Student: The target is a YopX protein domain-containing protein from Bacillota.

Target sequence: MFRFIINATGKFHSGSLIYYKEEDSFDFVPSRNADISLLVGYIHIGIDSETMTAQQVWGLYPCEGWVEKTLDIPSFIEGELIVEGDIQPGMTYRLDGSEKWTAKFNSQTGWVCIGESEIIKSDTIIKFAENTIAVINDSKLKSLWLKPELE

Starting minibinder: MKKIFDLLDEFLEESDFSLKLAKYFTVIKIARKLRRYVRRGKSVEEIGELIRELVEEVKDNEKLKEIARRIMEEVEREAAEAAQ

Backbone model:
């Protein structure tokens, strides 16, 4: 349904990714304009319809189900994550099957991986916002890696 | 409190496809505040005010209104049990 294309610009959206424990929620501050929302489970990737690029992640994502795991963050490039598909401004779209994804948390580094944590050579790994990494294979999203400030 | 949070998740899941994005943002803000209030043990009255705000945002959606009523019922049930 959706295709994910990487443009290796060397730039990413600066800001603070925050997780509010009492609200079970990620926020990105300051958020950038995003008028399309792509649901990955219950987390949202905000997309700007003028550029079709991902801006930030946000949303309700309870941490009680996160499984402690020693994880090494993958090497990544910095750039734009572009979304292709039949998607319209003002709409939310669910990434099919992502509601079954689980989260792994490395409490020593602060990194959370939502989705497939195994990285293979054919994966492309992109940081498109502060502490926000997407893993792409064959134009499909495999996982999100997030390092929030905990509050 | 787990049942309240499960019902909130059900509410949000249903709202993802039922509401325009701008209204959905408002709904999420209220839901986040509800989670905080429930965790902090705020009064039934304070929590009820937030639930009424939520219902007003979704007043034209019978499914979402019904889930909100179930949330209020569970909040009241837990408060009654705590008073025993």

Tutor: All structures and shifts in binding discussed here are predictions, not measurements.

Student: How does the binder fare with F17G/R32L?

Tutor: It ranks lower than the starting design. Binder F17 rests against target R94, while binder R32 forms salt bridges with target E23 and D27 and a hydrogen bond to S25. The mutant cannot be placed reliably, but glycine has no side chain and leucine has no charge, so either replacement could hurt.

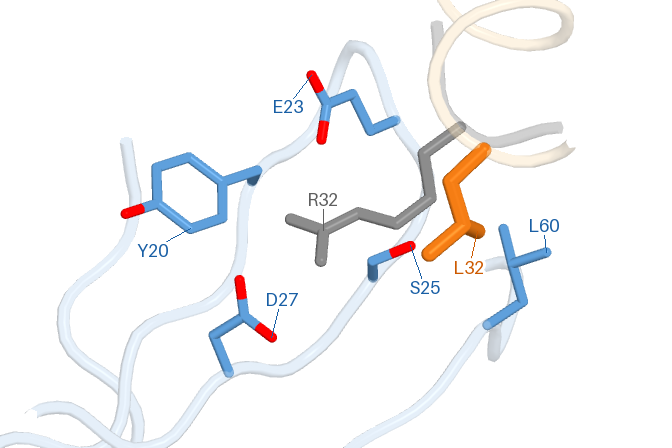
R32L laid onto the earlier pose near target E23, S25 and D27, with the old side chain gray, the new one orange and target residues blue. In every panel, a dashed line is a polar contact in that particular model; the description keeps to bonds found in a majority of the models.

Student: What about L12V/R36Q?

Tutor: This scores below the start too. Binder L12 touches target L60, and binder R36 pairs with target E23. The new contacts are uncertain; the shorter valine may not reach, and neutral glutamine cannot keep a salt bridge.

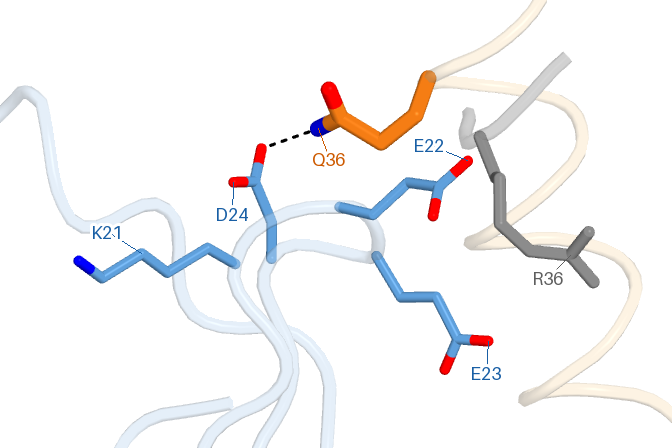
R36Q beside target E22 and E23.

Student: And I28Y?

Tutor: It ranks far higher and becomes the best design so far. Isoleucine meets only target W58. Tyrosine lies across target W58, G59 and L60 and hydrogen-bonds to the backbone of F26 and G59. Binder L21 also gains contact with target W58. The larger ring probably covers surface that isoleucine leaves open.

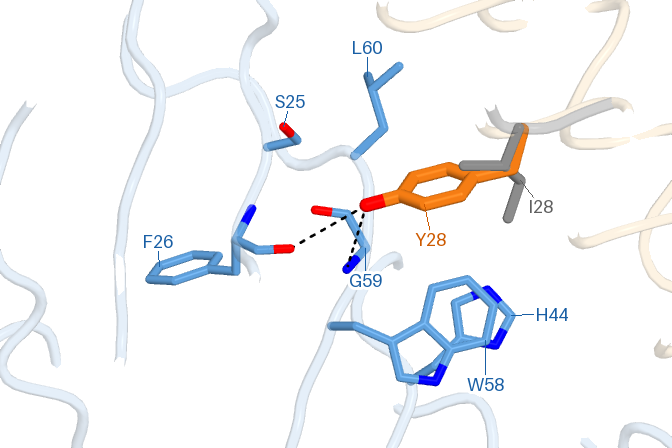
I28Y among target F26, W58, G59 and L60.

Student: What does adding R32L/R36Y do?

Tutor: The mutant scores far below the I28Y design. Both binder arginines form salt bridges with target E23, and R32 also reaches target D27. No dependable pose emerges, plausibly because two uncharged side chains leave this acidic patch short of partners.

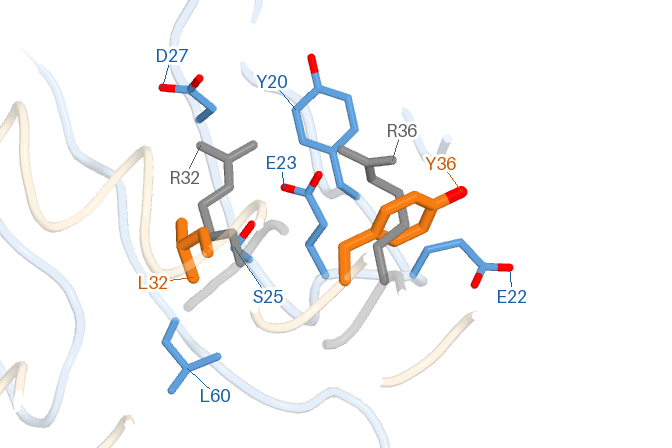
R32L/R36Y near target E22, E23, S25 and D27.

Student: How about L21Y/R39Y?

Tutor: It ranks much lower. Binder L21 nestles among target D35, I36, S37, W58, G90 and M91. Binder R39 pairs with target D24 and hydrogen-bonds to the backbone of target K21 and E22. Tyrosine might crowd the first site and lacks the charge for the second, though there is no reliable pose to confirm either explanation.

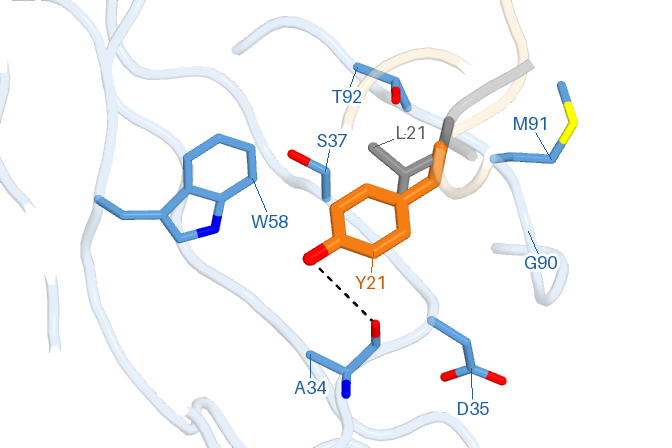
L21Y among target D35, S37, W58 and G90.

Student: And R40M alone?

Tutor: That ranks lower. Binder R40 forms a salt bridge with target E22, whereas methionine finds no lasting contact. Binder R36 now touches E22, but apparently does not make up for the lost charge pair.

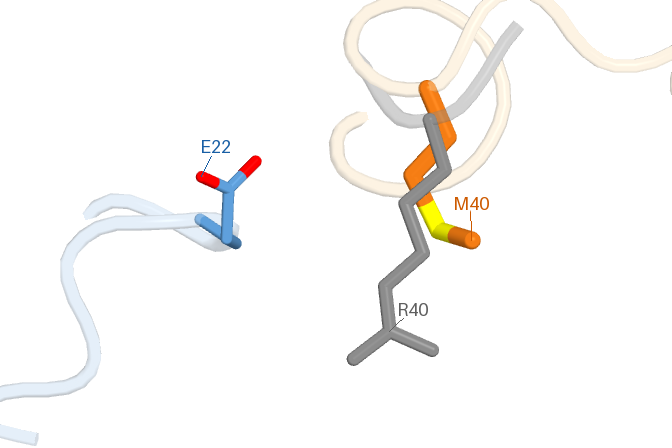
R40M beside target E22.

Student: What happens with D16E/F25K?

Tutor: It scores above the best design so far, so both replacements join I28Y. Binder E16 keeps the salt bridge to target R94 but loses aspartate's contact with target L39. Binder K25 lies against target W58, as phenylalanine does, and adds a hydrogen bond to the backbone of target A34. Lysine's hydrocarbon stem and polar tip may suit that spot, but either replacement could account for the gain.

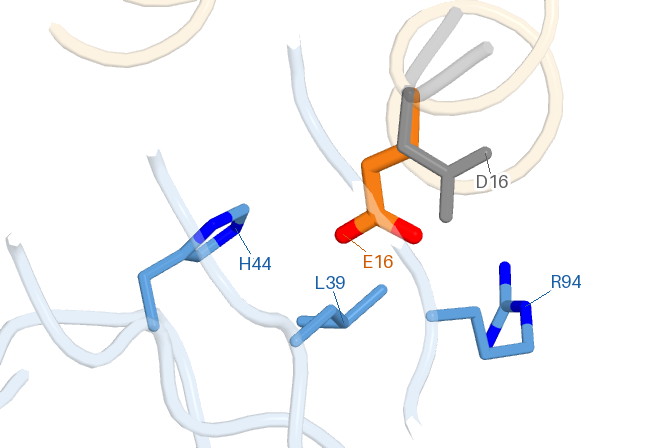
D16E near target L39, H44 and R94.

Student: How does L21I compare?

Tutor: It ranks lower. Isoleucine retains contact with target D35, I36 and S37, along with the backbone hydrogen bond to target G90, but loses W58 and M91. Branching nearer the backbone seems to fit this pocket less well, even at the same size.

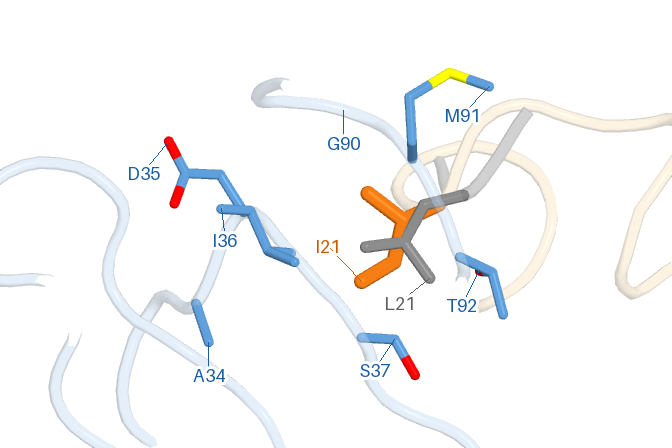
L21I among target D35, I36, S37, G90 and M91.

Student: And Y28F?

Tutor: It ranks about level, and tyrosine stays. Phenylalanine still covers target W58, G59 and L60, losing the hydrogen bond to the G59 backbone. This suggests that the ring supplies most of the benefit and the hydroxyl adds little.

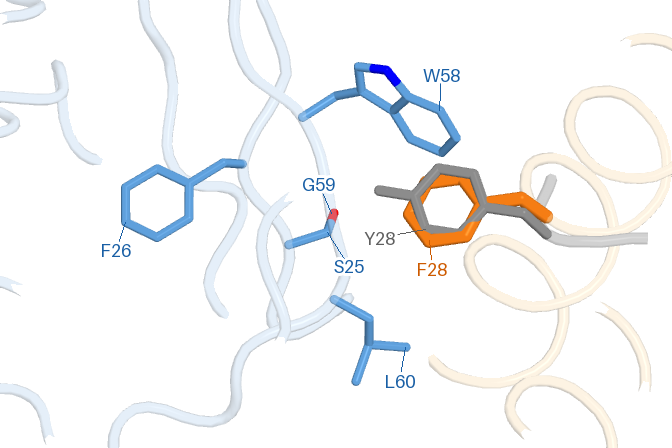
Y28F against target W58, G59 and L60.

Student: What about L21M/R39K?

Tutor: This mutant scores far below the best design so far. Methionine gains target A34 but no longer packs against G90 or M91. Binder K39 keeps the salt bridge to target D24 and the hydrogen bond to the target K21 backbone, but loses the one to E22. Other contacts shift too: binder Y24 leaves target W58, and binder K25 loses its bond to target A34.

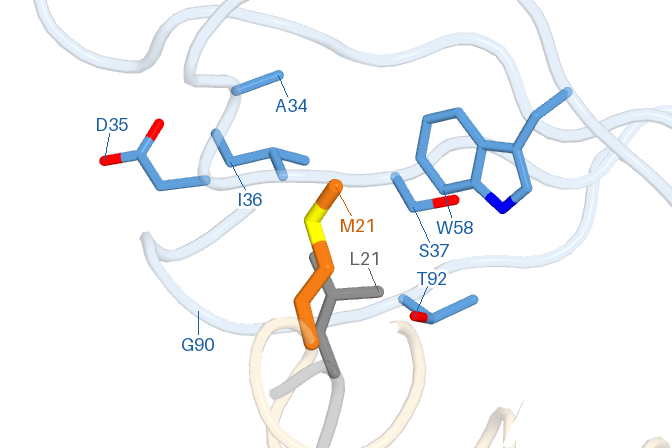
L21M among target A34, S37, W58 and G90.

Student: And R39K by itself?

Tutor: The ranking is essentially unchanged, and arginine is kept. Lysine again pairs with target D24 and bonds to the backbone of target K21, so the bond to E22 looks dispensable. That points to L21M as the likely problem in the previous mutant.

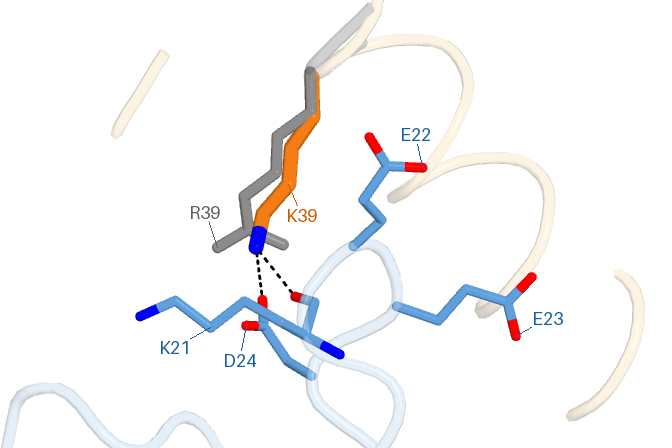
R39K beside target K21, E22 and D24.

Student: How does L21E/R35H do?

Tutor: It ranks far lower, with no trustworthy placement on the target. Binder R35 normally touches target L60 and forms a salt bridge with target D24, which the shorter, mostly neutral histidine would struggle to keep. Glutamate would also bring a negative charge into leucine's pocket, near target D35. Both may contribute.

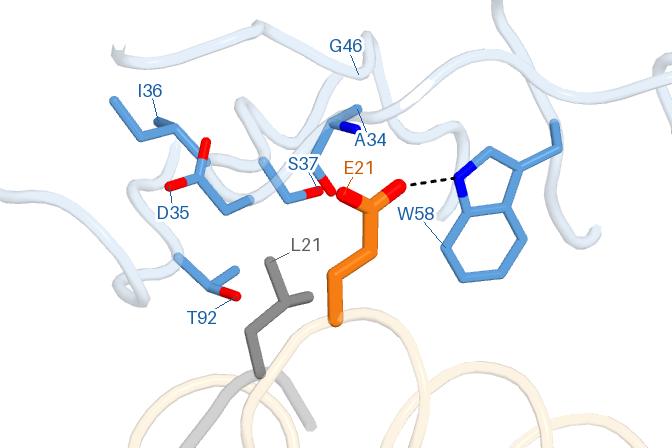
L21E among target D35, I36, S37 and W58.

Student: What about Y24D/R32Y?

Tutor: That scores much below the best design so far, and the binder shifts position. Binder Y24 contacts target H44 and W58, hydrogen-bonding to H44, while aspartate there holds nothing consistently. Binder Y32 sits against target Y42, H44, W58 and L60, away from arginine's acidic partners, and binder L21 loses target D35, I36 and S37. New salt bridges from binder K25 and K29 to target D27 evidently do not compensate.

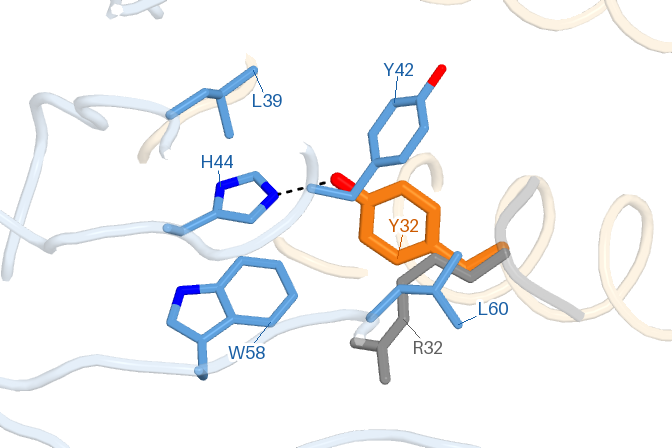
R32Y near target Y42, H44, W58 and L60, with the old binder laid onto the new pose.

Student: And L21T/R35N?

Tutor: It ranks far lower, and its pose is unresolved. Threonine is smaller and more polar than leucine, so it probably underfills the pocket by target W58 and M91. Asparagine cannot reproduce binder R35's salt bridge to target D24. The two effects cannot be separated here.

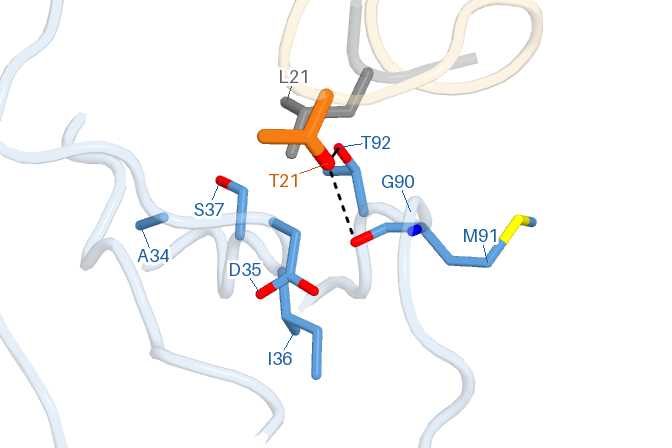
L21T among target D35, S37, G90 and M91.

Student: What does L21F/Y28F give?

Tutor: A much lower ranking. Binder F21 keeps most of leucine's neighbours but loses target I36, and binder F28 loses the hydrogen bond to target G59. Binder K25 and R32 also lose hydrogen bonds to target A34 and S25, respectively. Since Y28F alone makes little difference, L21F is the likely cause, perhaps because its bulk nudges the helix.

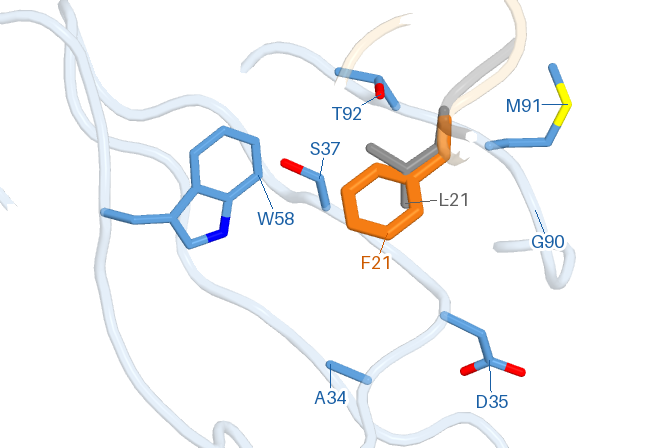
L21F among target D35, S37, W58 and M91.

Student: How about R32N/R36E?

Tutor: It scores far below the best design so far. Both arginines that pair with target E23 are gone, and a negative charge takes the position facing target E22 and E23. Repulsion is a reasonable inference, although the mutant has no convincing pose to inspect.

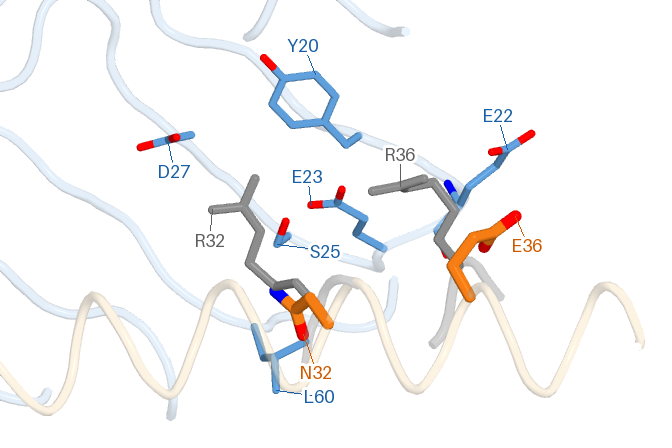
R32N/R36E near target E22, E23 and D27.

Student: And E13R/F17E?

Tutor: This ranks higher, and both replacements are kept. In the preceding best design, neither binder E13 nor F17 holds a stable target contact. Now R13 rests against target Y42, E17 forms a salt bridge with target R94, and binder E16 gains a hydrogen bond to target H44. A second acid beside R94 plausibly helps, but neither replacement is tested alone.

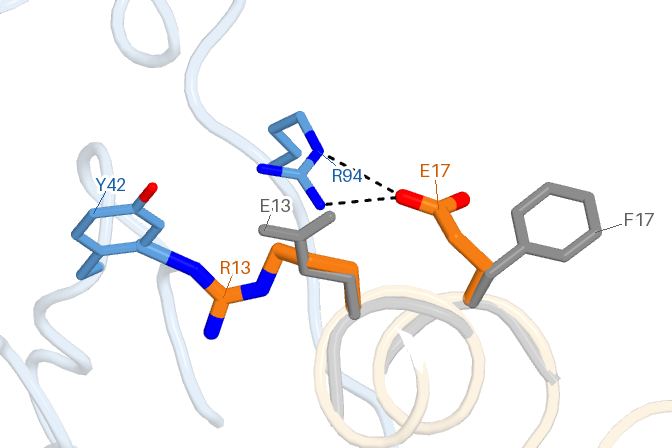
E13R/F17E beside target Y42 and R94.

Student: Which design is best overall?

Tutor: The one carrying E13R/D16E/F17E/F25K/I28Y. It ranks far higher than the start, and its interface is predicted with confidence.

Its sequence is: MKKIFDLLDEFLRESEESLKLAKYKTVYKIARKLRRYVRRGKSVEEIGELIRELVEEVKDNEKLKEIARRIMEEVEREAAEAAQ

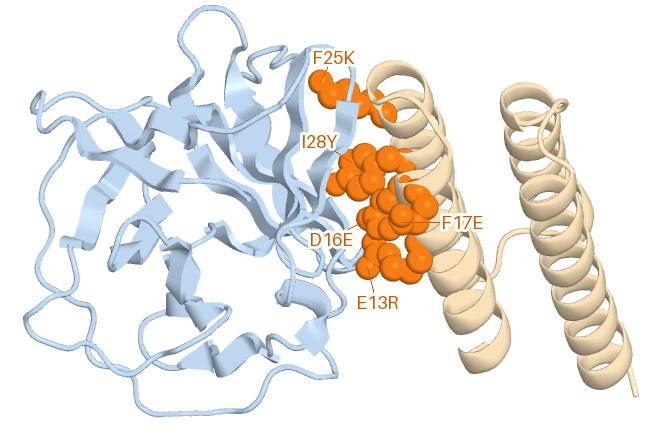
The final complex, with the target pale blue, the binder pale orange and side chains that differ from the start as orange spheres.

Student: So what does this target want from a binder?

Tutor: The predictions favor a closely fitted nonpolar centre with complementary charges on either side. On the binder's second helix, position 21 prefers leucine in the pocket by target I36, W58 and M91. Even isoleucine ranks lower, as does every other mutant there, although those all carry a second replacement. Position 28 favors an aromatic ring, tyrosine or phenylalanine, across target W58, G59 and L60. Binder Y24 and K25 also lie against W58, though their individual contributions are not isolated.

Further along that helix, the predictions favor positive side chains at binder 32, 35, 36, 39 and 40, facing target E22, E23, D24 and D27. Lysine serves about as well as arginine at 39. On the first helix, the favored combination has glutamates at 16 and 17 beside target R94, arginine at 13 against target Y42, and leucine retained at 12 against target L60.

For predicted binding, avoid changing the size, branching or polarity of binder L21, and avoid neutralizing or reversing the positive charges that face the target's acidic patch.